Side-chain replacements in a minibinder for prefoldin subunit beta

The target is archaeal prefoldin subunit beta: MPNVPEDTQEKIRQLQMLEQALQQLMMQKQAFQLQLMEAETALKELGTSEEAYKILGNIMVLAKKEEVENELKDKKETTELRISALEKQEAKTREKAAALQKEVIETMRK

The starting design is an 81-residue minibinder: STPEERVRLVARAMRQLIEHGRRKKAAGELPSAFLATWEGVEPSDEQMEALEALGYVPRASVMADGTWILVAESAESIAAR

Predicted structure:
Amino acid sequence: MPNVPEDTQEKIRQLQMLEQALQQLMMQKQAFQLQLMEAETALKELGTSEEAYKILGNIMVLAKKEEVENELKDKKETTELRISALEKQEAKTREKAAALQKEVIETMRK
Amino acid sequence: STPEERVRLVARAMRQLIEHGRRKKAAGELPSAFLATWEGVEPSDEQMEALEALGYVPRASVMADGTWILVAESAESIAAR
Repeated sequence: MPNVPEDTQEKIRQLQMLEQALQQLMMQKQAFQLQLMEAETALKELGTSEEAYKILGNIMVLAKKEEVENELKDKKETTELRISALEKQEAKTREKAAALQKEVIETMRK
Repeated sequence: STPEERVRLVARAMRQLIEHGRRKKAAGELPSAFLATWEGVEPSDEQMEALEALGYVPRASVMADGTWILVAESAESIAAR
């Protein structure tokens, strides 16, 4: 961007970095959303499964369905908390980018 | 334990699960669906193929904490829906 003031060029670089960070956050969120869907599917299929097993080291053991259900629910809740944290971070990053974009637009009108 | 030891240990346990399924099938007692969970090791293609040979449609997924979940429903049960 020739002829743009140096402080505006720095703000444009910062905006580009915020957009890259936002893309990374969105990709992480999508990965956790997929894992959440897999946990929900597993819980549904556990309800129709006749048997549940756990592999503990080198042995396979029959497990209580209720125990496995509770473990899956706990893991699902953890994943939901991670998604919520990413959504909050995404919103904060979008706010920063919007404010910086407004500054850039104002300096370029001058 | 090392990652290589964990792979060997889970493989042994999966062989036990598959052998258990074979015995149940021979006795006419194969469950129409089951779920299995374990830590840190993706099931091999050979293990998934062995489950298919028993008559299952297996699906494996991994959670954020490294827990693997295998769900297997028989093709007969799926078709009866």

Nothing here is measured in a lab; every structure and every effect is a computer prediction.

What does Ala36Val + Arg81Trp do to the starting binder? The pair is predicted to be tolerated, with no real change, so it is not kept. On the binder's first strand, Ala36 rests against target Tyr53, and valine reaches target Ile55 as well. Position 81, at the binder's tail, makes no lasting contact either way, while binder Glu73 ends up near the like-charged target Glu45.

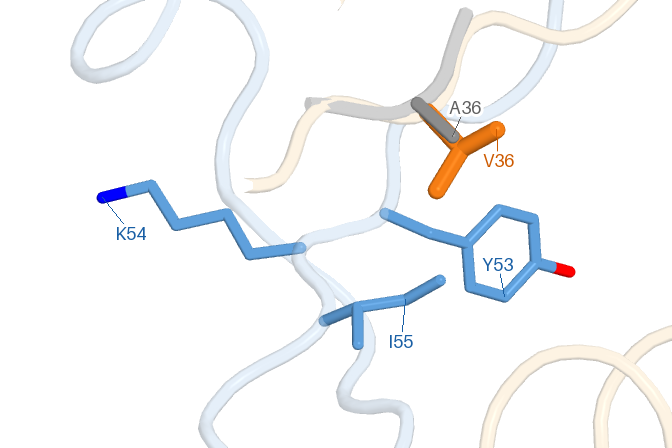
Ala36Val, with the old side chain in gray, the new one in orange, and target Tyr53, Lys54 and Ile55 in blue. These views use one predicted model apiece and draw its polar contacts as dashes; the text counts only contacts that most of the models share.

How does Pro31His + Leu35Val fare? This mutant is predicted to be damaging. In a binder loop, His31 keeps proline's contacts with target Glu50 and Glu51 and adds a hydrogen bond to the latter. On the first strand, Leu35 nestles against target Ala42 and Leu46 and forms backbone hydrogen bonds with target Glu51 and Tyr53. The shorter valine loses Ala42 and the Glu51 bond, a plausible cause, though the two replacements are not tested apart.

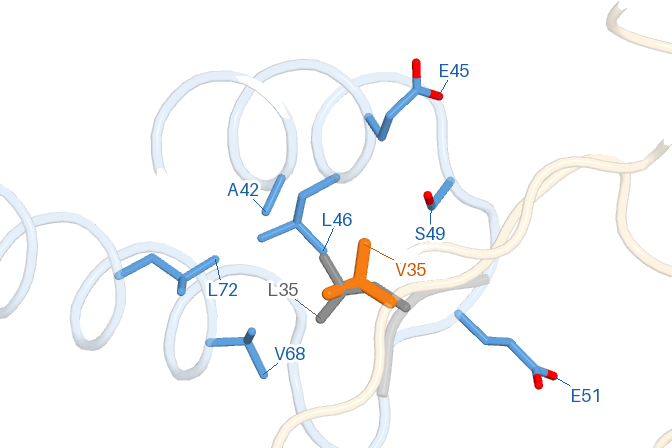
Leu35Val, with target residues including Ala42, Leu46 and Glu51.

What about Arg12Glu + Leu35Arg? It is predicted to be severely damaging, and the binder can no longer be placed reliably on the target. Arg12, on the binder's first helix, only grazes target Asn58 in the starting design. Suspicion therefore leans toward Arg35, which brings a charge to a nonpolar site.

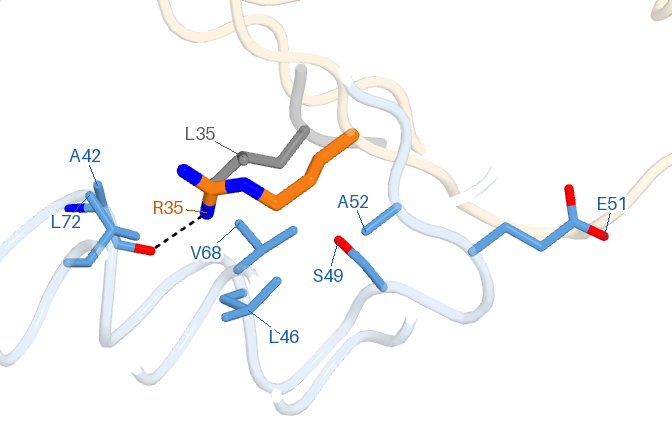
Leu35Arg, with target residues including Ala42, Leu46 and Val68.

What happens with Met63Arg? The prediction is that it is highly damaging. Met63, on the binder's second strand, lies against target Lys75. The mutant gives no trustworthy complex to inspect, but arginine would put a bulky positive group beside a positive lysine.

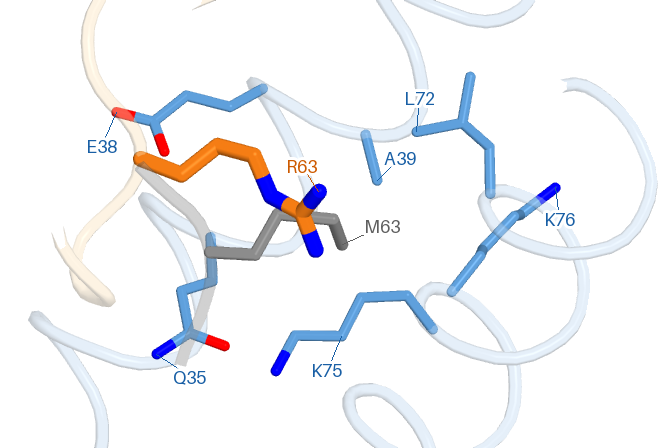
Met63Arg, with target residues including Ala39, Leu72 and Lys75.

How does Met63His compare with the starting design? It too is predicted to be severely damaging, leaving the binding arrangement uncertain. Histidine is mostly neutral, so repulsion from target Lys75 cannot readily explain both mutants. More likely, the site suits a flexible, nonpolar chain that can lie along the lysine's carbon stem.

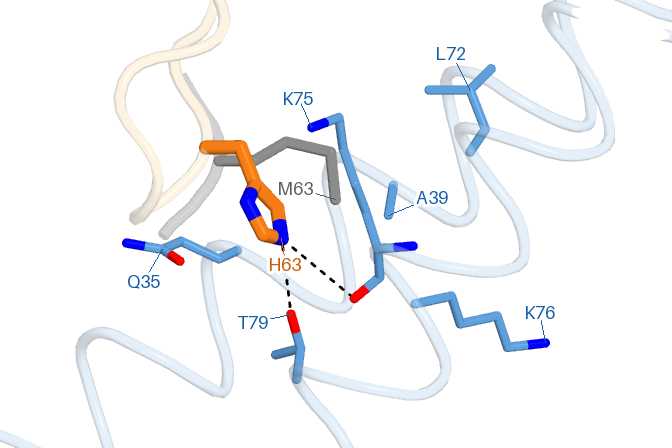
Met63His, with target residues including Leu72, Lys75 and Thr79.

What comes of Leu35His + Ile69Leu? A strongly damaging effect is predicted, with no dependable model of the complex. Ile69, on the binder's third strand, originally touches target Ala42 and Leu72, sharing Ala42 with binder Leu35. A polar ring and a differently branched neighbor may disrupt this cluster, though either could be responsible.

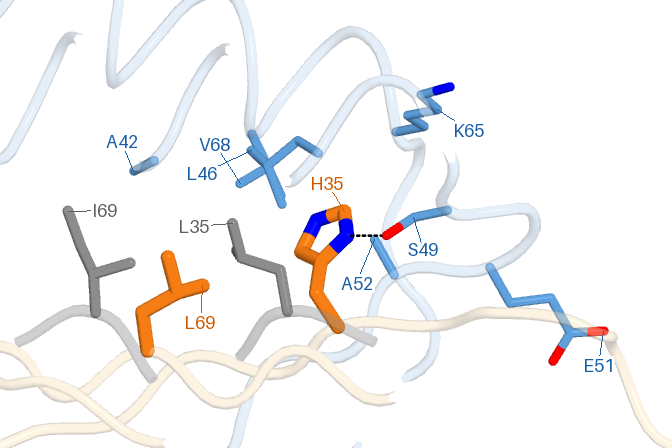
Leu35His + Ile69Leu, with target residues including Ala42, Leu46 and Val68.

Where does Gln16Met + Arg81Lys land? It is predicted to be damaging, so the starting design still stands. Gln16, on the binder's first helix, hydrogen-bonds to the backbone of target Asn58 and Met60, whereas methionine merely brushes Asn58. Neither residue at binder position 81 has a steady partner. The lost bonds may matter here, but this pair cannot establish that.

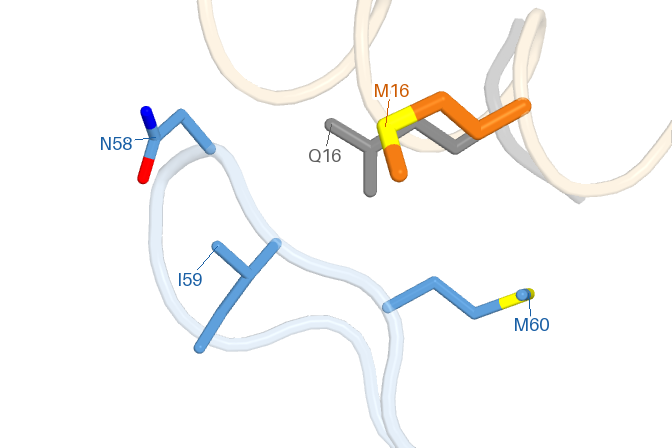
Gln16Met, with target Asn58, Ile59 and Met60.

What is the effect of Phe34Leu? This replacement is predicted to be severely damaging, and no convincing complex emerges. Phe34, on the binder's first strand, sits against target Glu51 and Tyr53. Leucine is also hydrophobic, which suggests that the ring's size and flat face are what count.

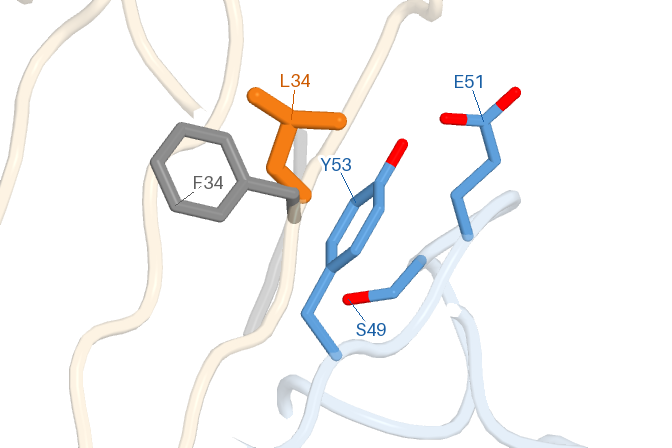
Phe34Leu, with target Ser49, Glu51 and Tyr53.

And Gly21Leu? It is predicted to be advantageous, and the mutant becomes the best design so far. Gly21, in the binder's first helix, has no consistent target contact, and leucine only just reaches target Tyr53. So light a touch explains little, but leucine favors a helix much more than glycine does and may steady this one.

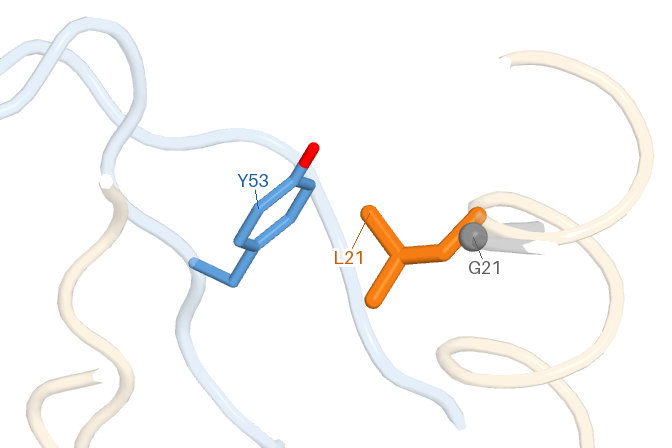
Gly21Leu, with target Tyr53.

With Leu21 in place, what does Ala36Ile do? It is predicted to be tolerated, without a gain, and is set aside. Alanine's faint contact with target Tyr53 becomes fuller packing against Tyr53 and Ile55. As with valine earlier, covering more target surface from here brings no evident benefit.

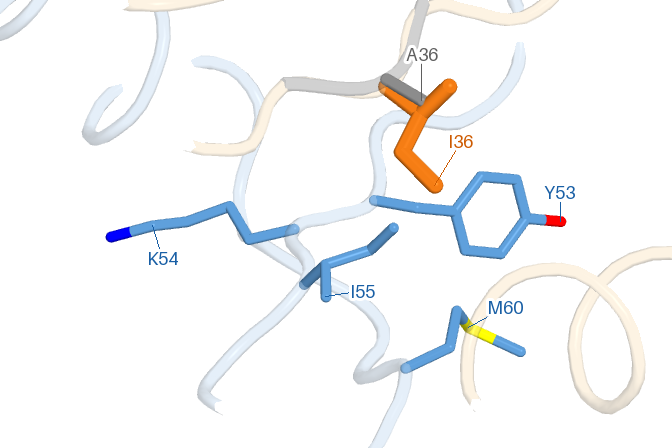
Ala36Ile, with target Tyr53, Lys54, Ile55 and Met60.

How does the binder respond to Ala33Lys? The replacement is predicted to be advantageous and joins Leu21 in the best design so far. On the first strand, Ala33 touches target Ser49 and shares a backbone hydrogen bond with target Glu50. Lysine keeps both, adding a salt bridge to target Glu45 and a hydrogen bond to target Thr48. Its reach and positive charge probably suit this acidic end of the target helix.

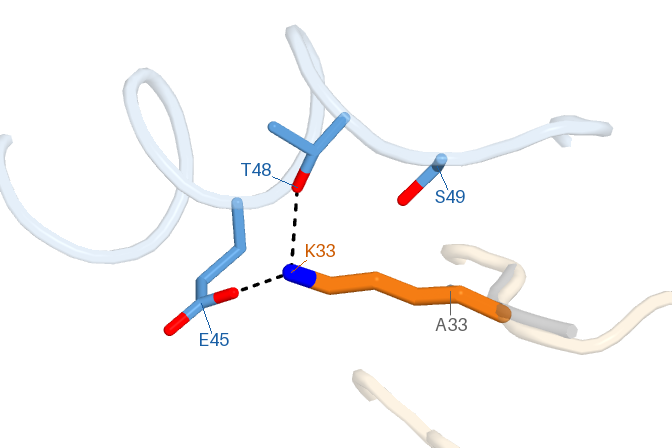
Ala33Lys, with target Glu45, Thr48 and Ser49.

Does Val62Leu change anything? It is predicted to be tolerated, about level with the best design so far, and is not kept. From the binder's second strand, both side chains only skim target Gln35. A new contact between binder Thr37 and target Lys54 makes no apparent difference.

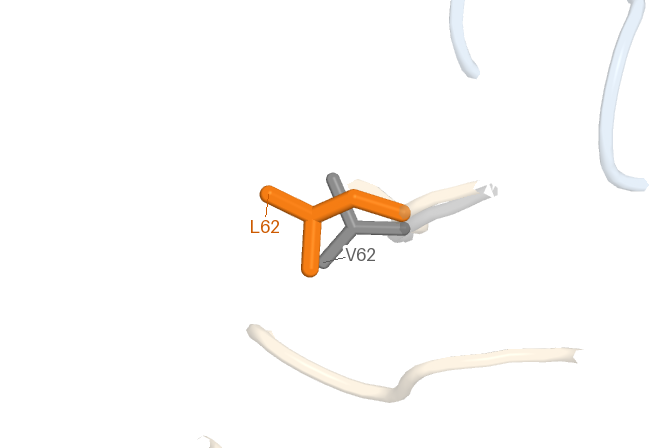
Val62Leu, with no target residue near enough to draw.

What about Met14Trp? The prediction is again neutral: tolerated, but not carried forward. Met14, on the binder's first helix, has no persistent contact in the best design so far. Tryptophan leans on target Ile55, but other binder residues already cover that side chain, perhaps leaving little to gain.

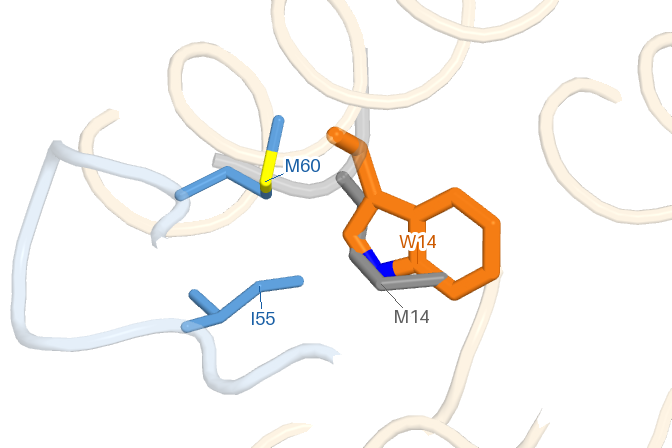
Met14Trp, with target Ile55 and Met60.

What does Gln16Met do on its own? Here it is predicted to be tolerated, with little change, so glutamine stays. Methionine retains the contact with target Ile59 but gives up a hydrogen bond to the backbone of target Asn58. The earlier damage may therefore have depended on Arg81Lys or on the absence of Leu21 and Lys33.

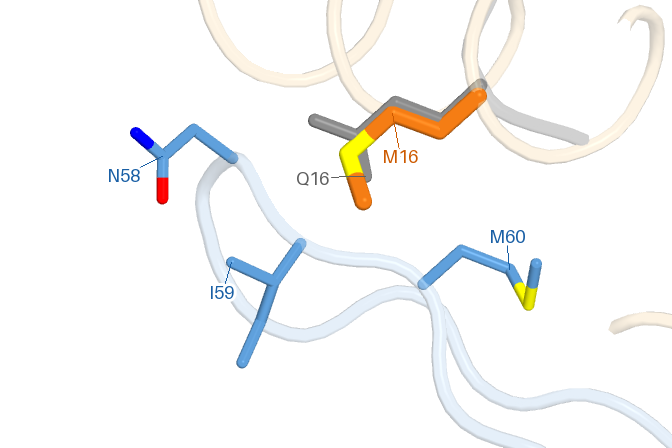
Gln16Met alone, with target Asn58, Ile59 and Met60.

And Gln16Ala at the same spot? It is likewise predicted to be tolerated and is not adopted. Alanine loses the bond to target Asn58 and the packing against target Ile59, making only a glancing contact with target Met60. In this design, the glutamine side chain appears dispensable.

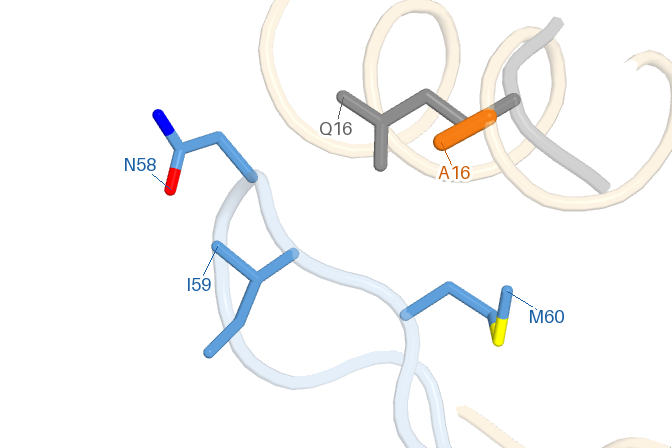
Gln16Ala, with target Asn58, Ile59 and Met60.

How does Leu17Met fare? Predicted to be tolerated, it leaves the best design so far unchanged. From the binder's first helix, either side chain presses against target Tyr53 and Met60, so similarly sized hydrophobic residues seem to do the same job.

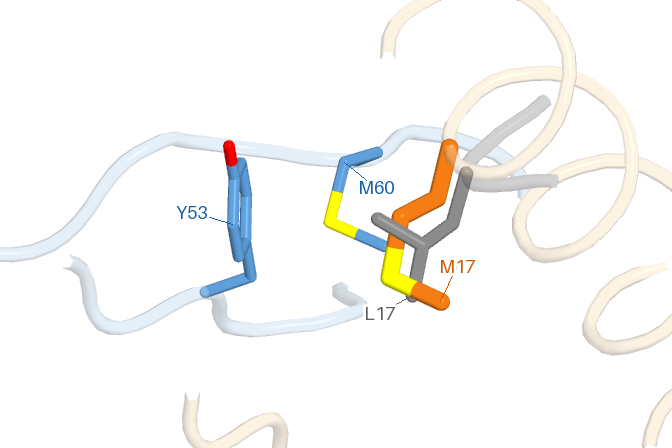
Leu17Met, with target Tyr53 and Met60.

What happens with Pro31Ile + Trp38Ile? Together they are predicted to be advantageous, and both are kept. In the binder's loop, Ile31 meets target Glu50 and Glu51 as proline does, and on the first strand Ile38 takes over tryptophan's contact with target Ile55. Elsewhere, binder Ala36 gains packing against target Tyr53 and binder Met63 against target Leu72, while binder Lys24 loses its salt bridge to target Glu51. These shifts do not clearly explain the gain, and neither replacement can take sole credit.

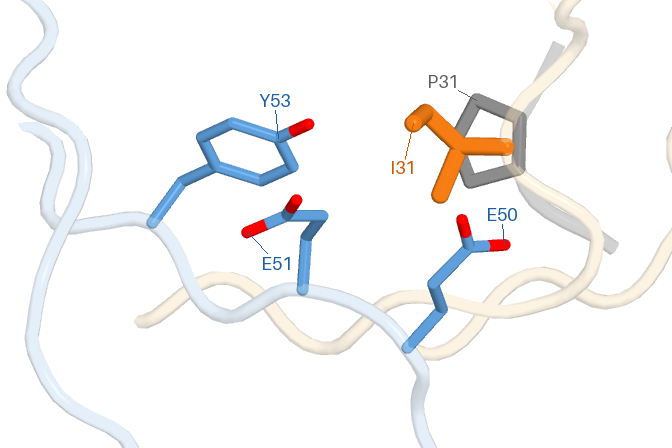
Pro31Ile, with target Glu50, Glu51 and Tyr53.

The best design overall, predicted to be far better than the start, carries Gly21Leu + Pro31Ile + Ala33Lys + Trp38Ile: STPEERVRLVARAMRQLIEHLRRKKAAGELISKFLATIEGVEPSDEQMEALEALGYVPRASVMADGTWILVAESAESIAAR

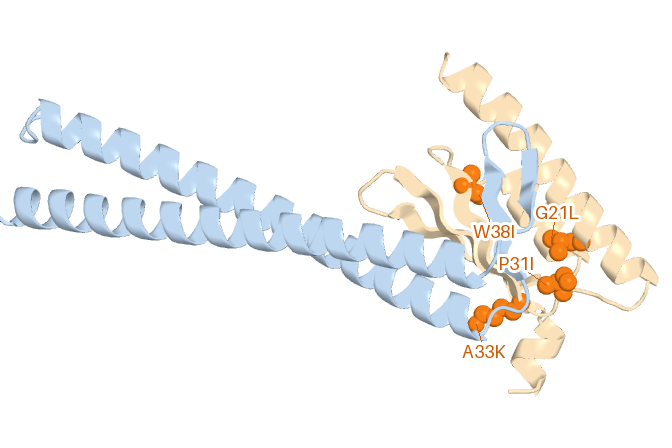
The final complex, with the target in pale blue, the binder in pale orange, and side chains that differ from the start as orange spheres.

For this target, the predictions favor a binder whose first strand, residues 33 to 38, pairs backbone to backbone with target Glu50 through Ile55. They favor an aromatic ring at binder position 34 against target Tyr53, and a flexible, nonpolar methionine at 63 against target Leu72 and Lys75. Leucine at 35, facing target Ala42 and Leu46, also looks important, although it is only ever replaced alongside another residue.

Around that core, the predictions prefer lysine at binder position 33 to reach target Glu45, a helix-friendly leucine at 21, and isoleucines at 31 and 38 taken together. Binder positions 14, 17, 36 and 62 accept the hydrophobic alternatives tried without improving, as does 16 once Leu21 and Lys33 are present. The changes to avoid, on these predictions, are losing the ring at 34, putting charged or polar side chains at 63, and probably shortening Leu35 or making it polar.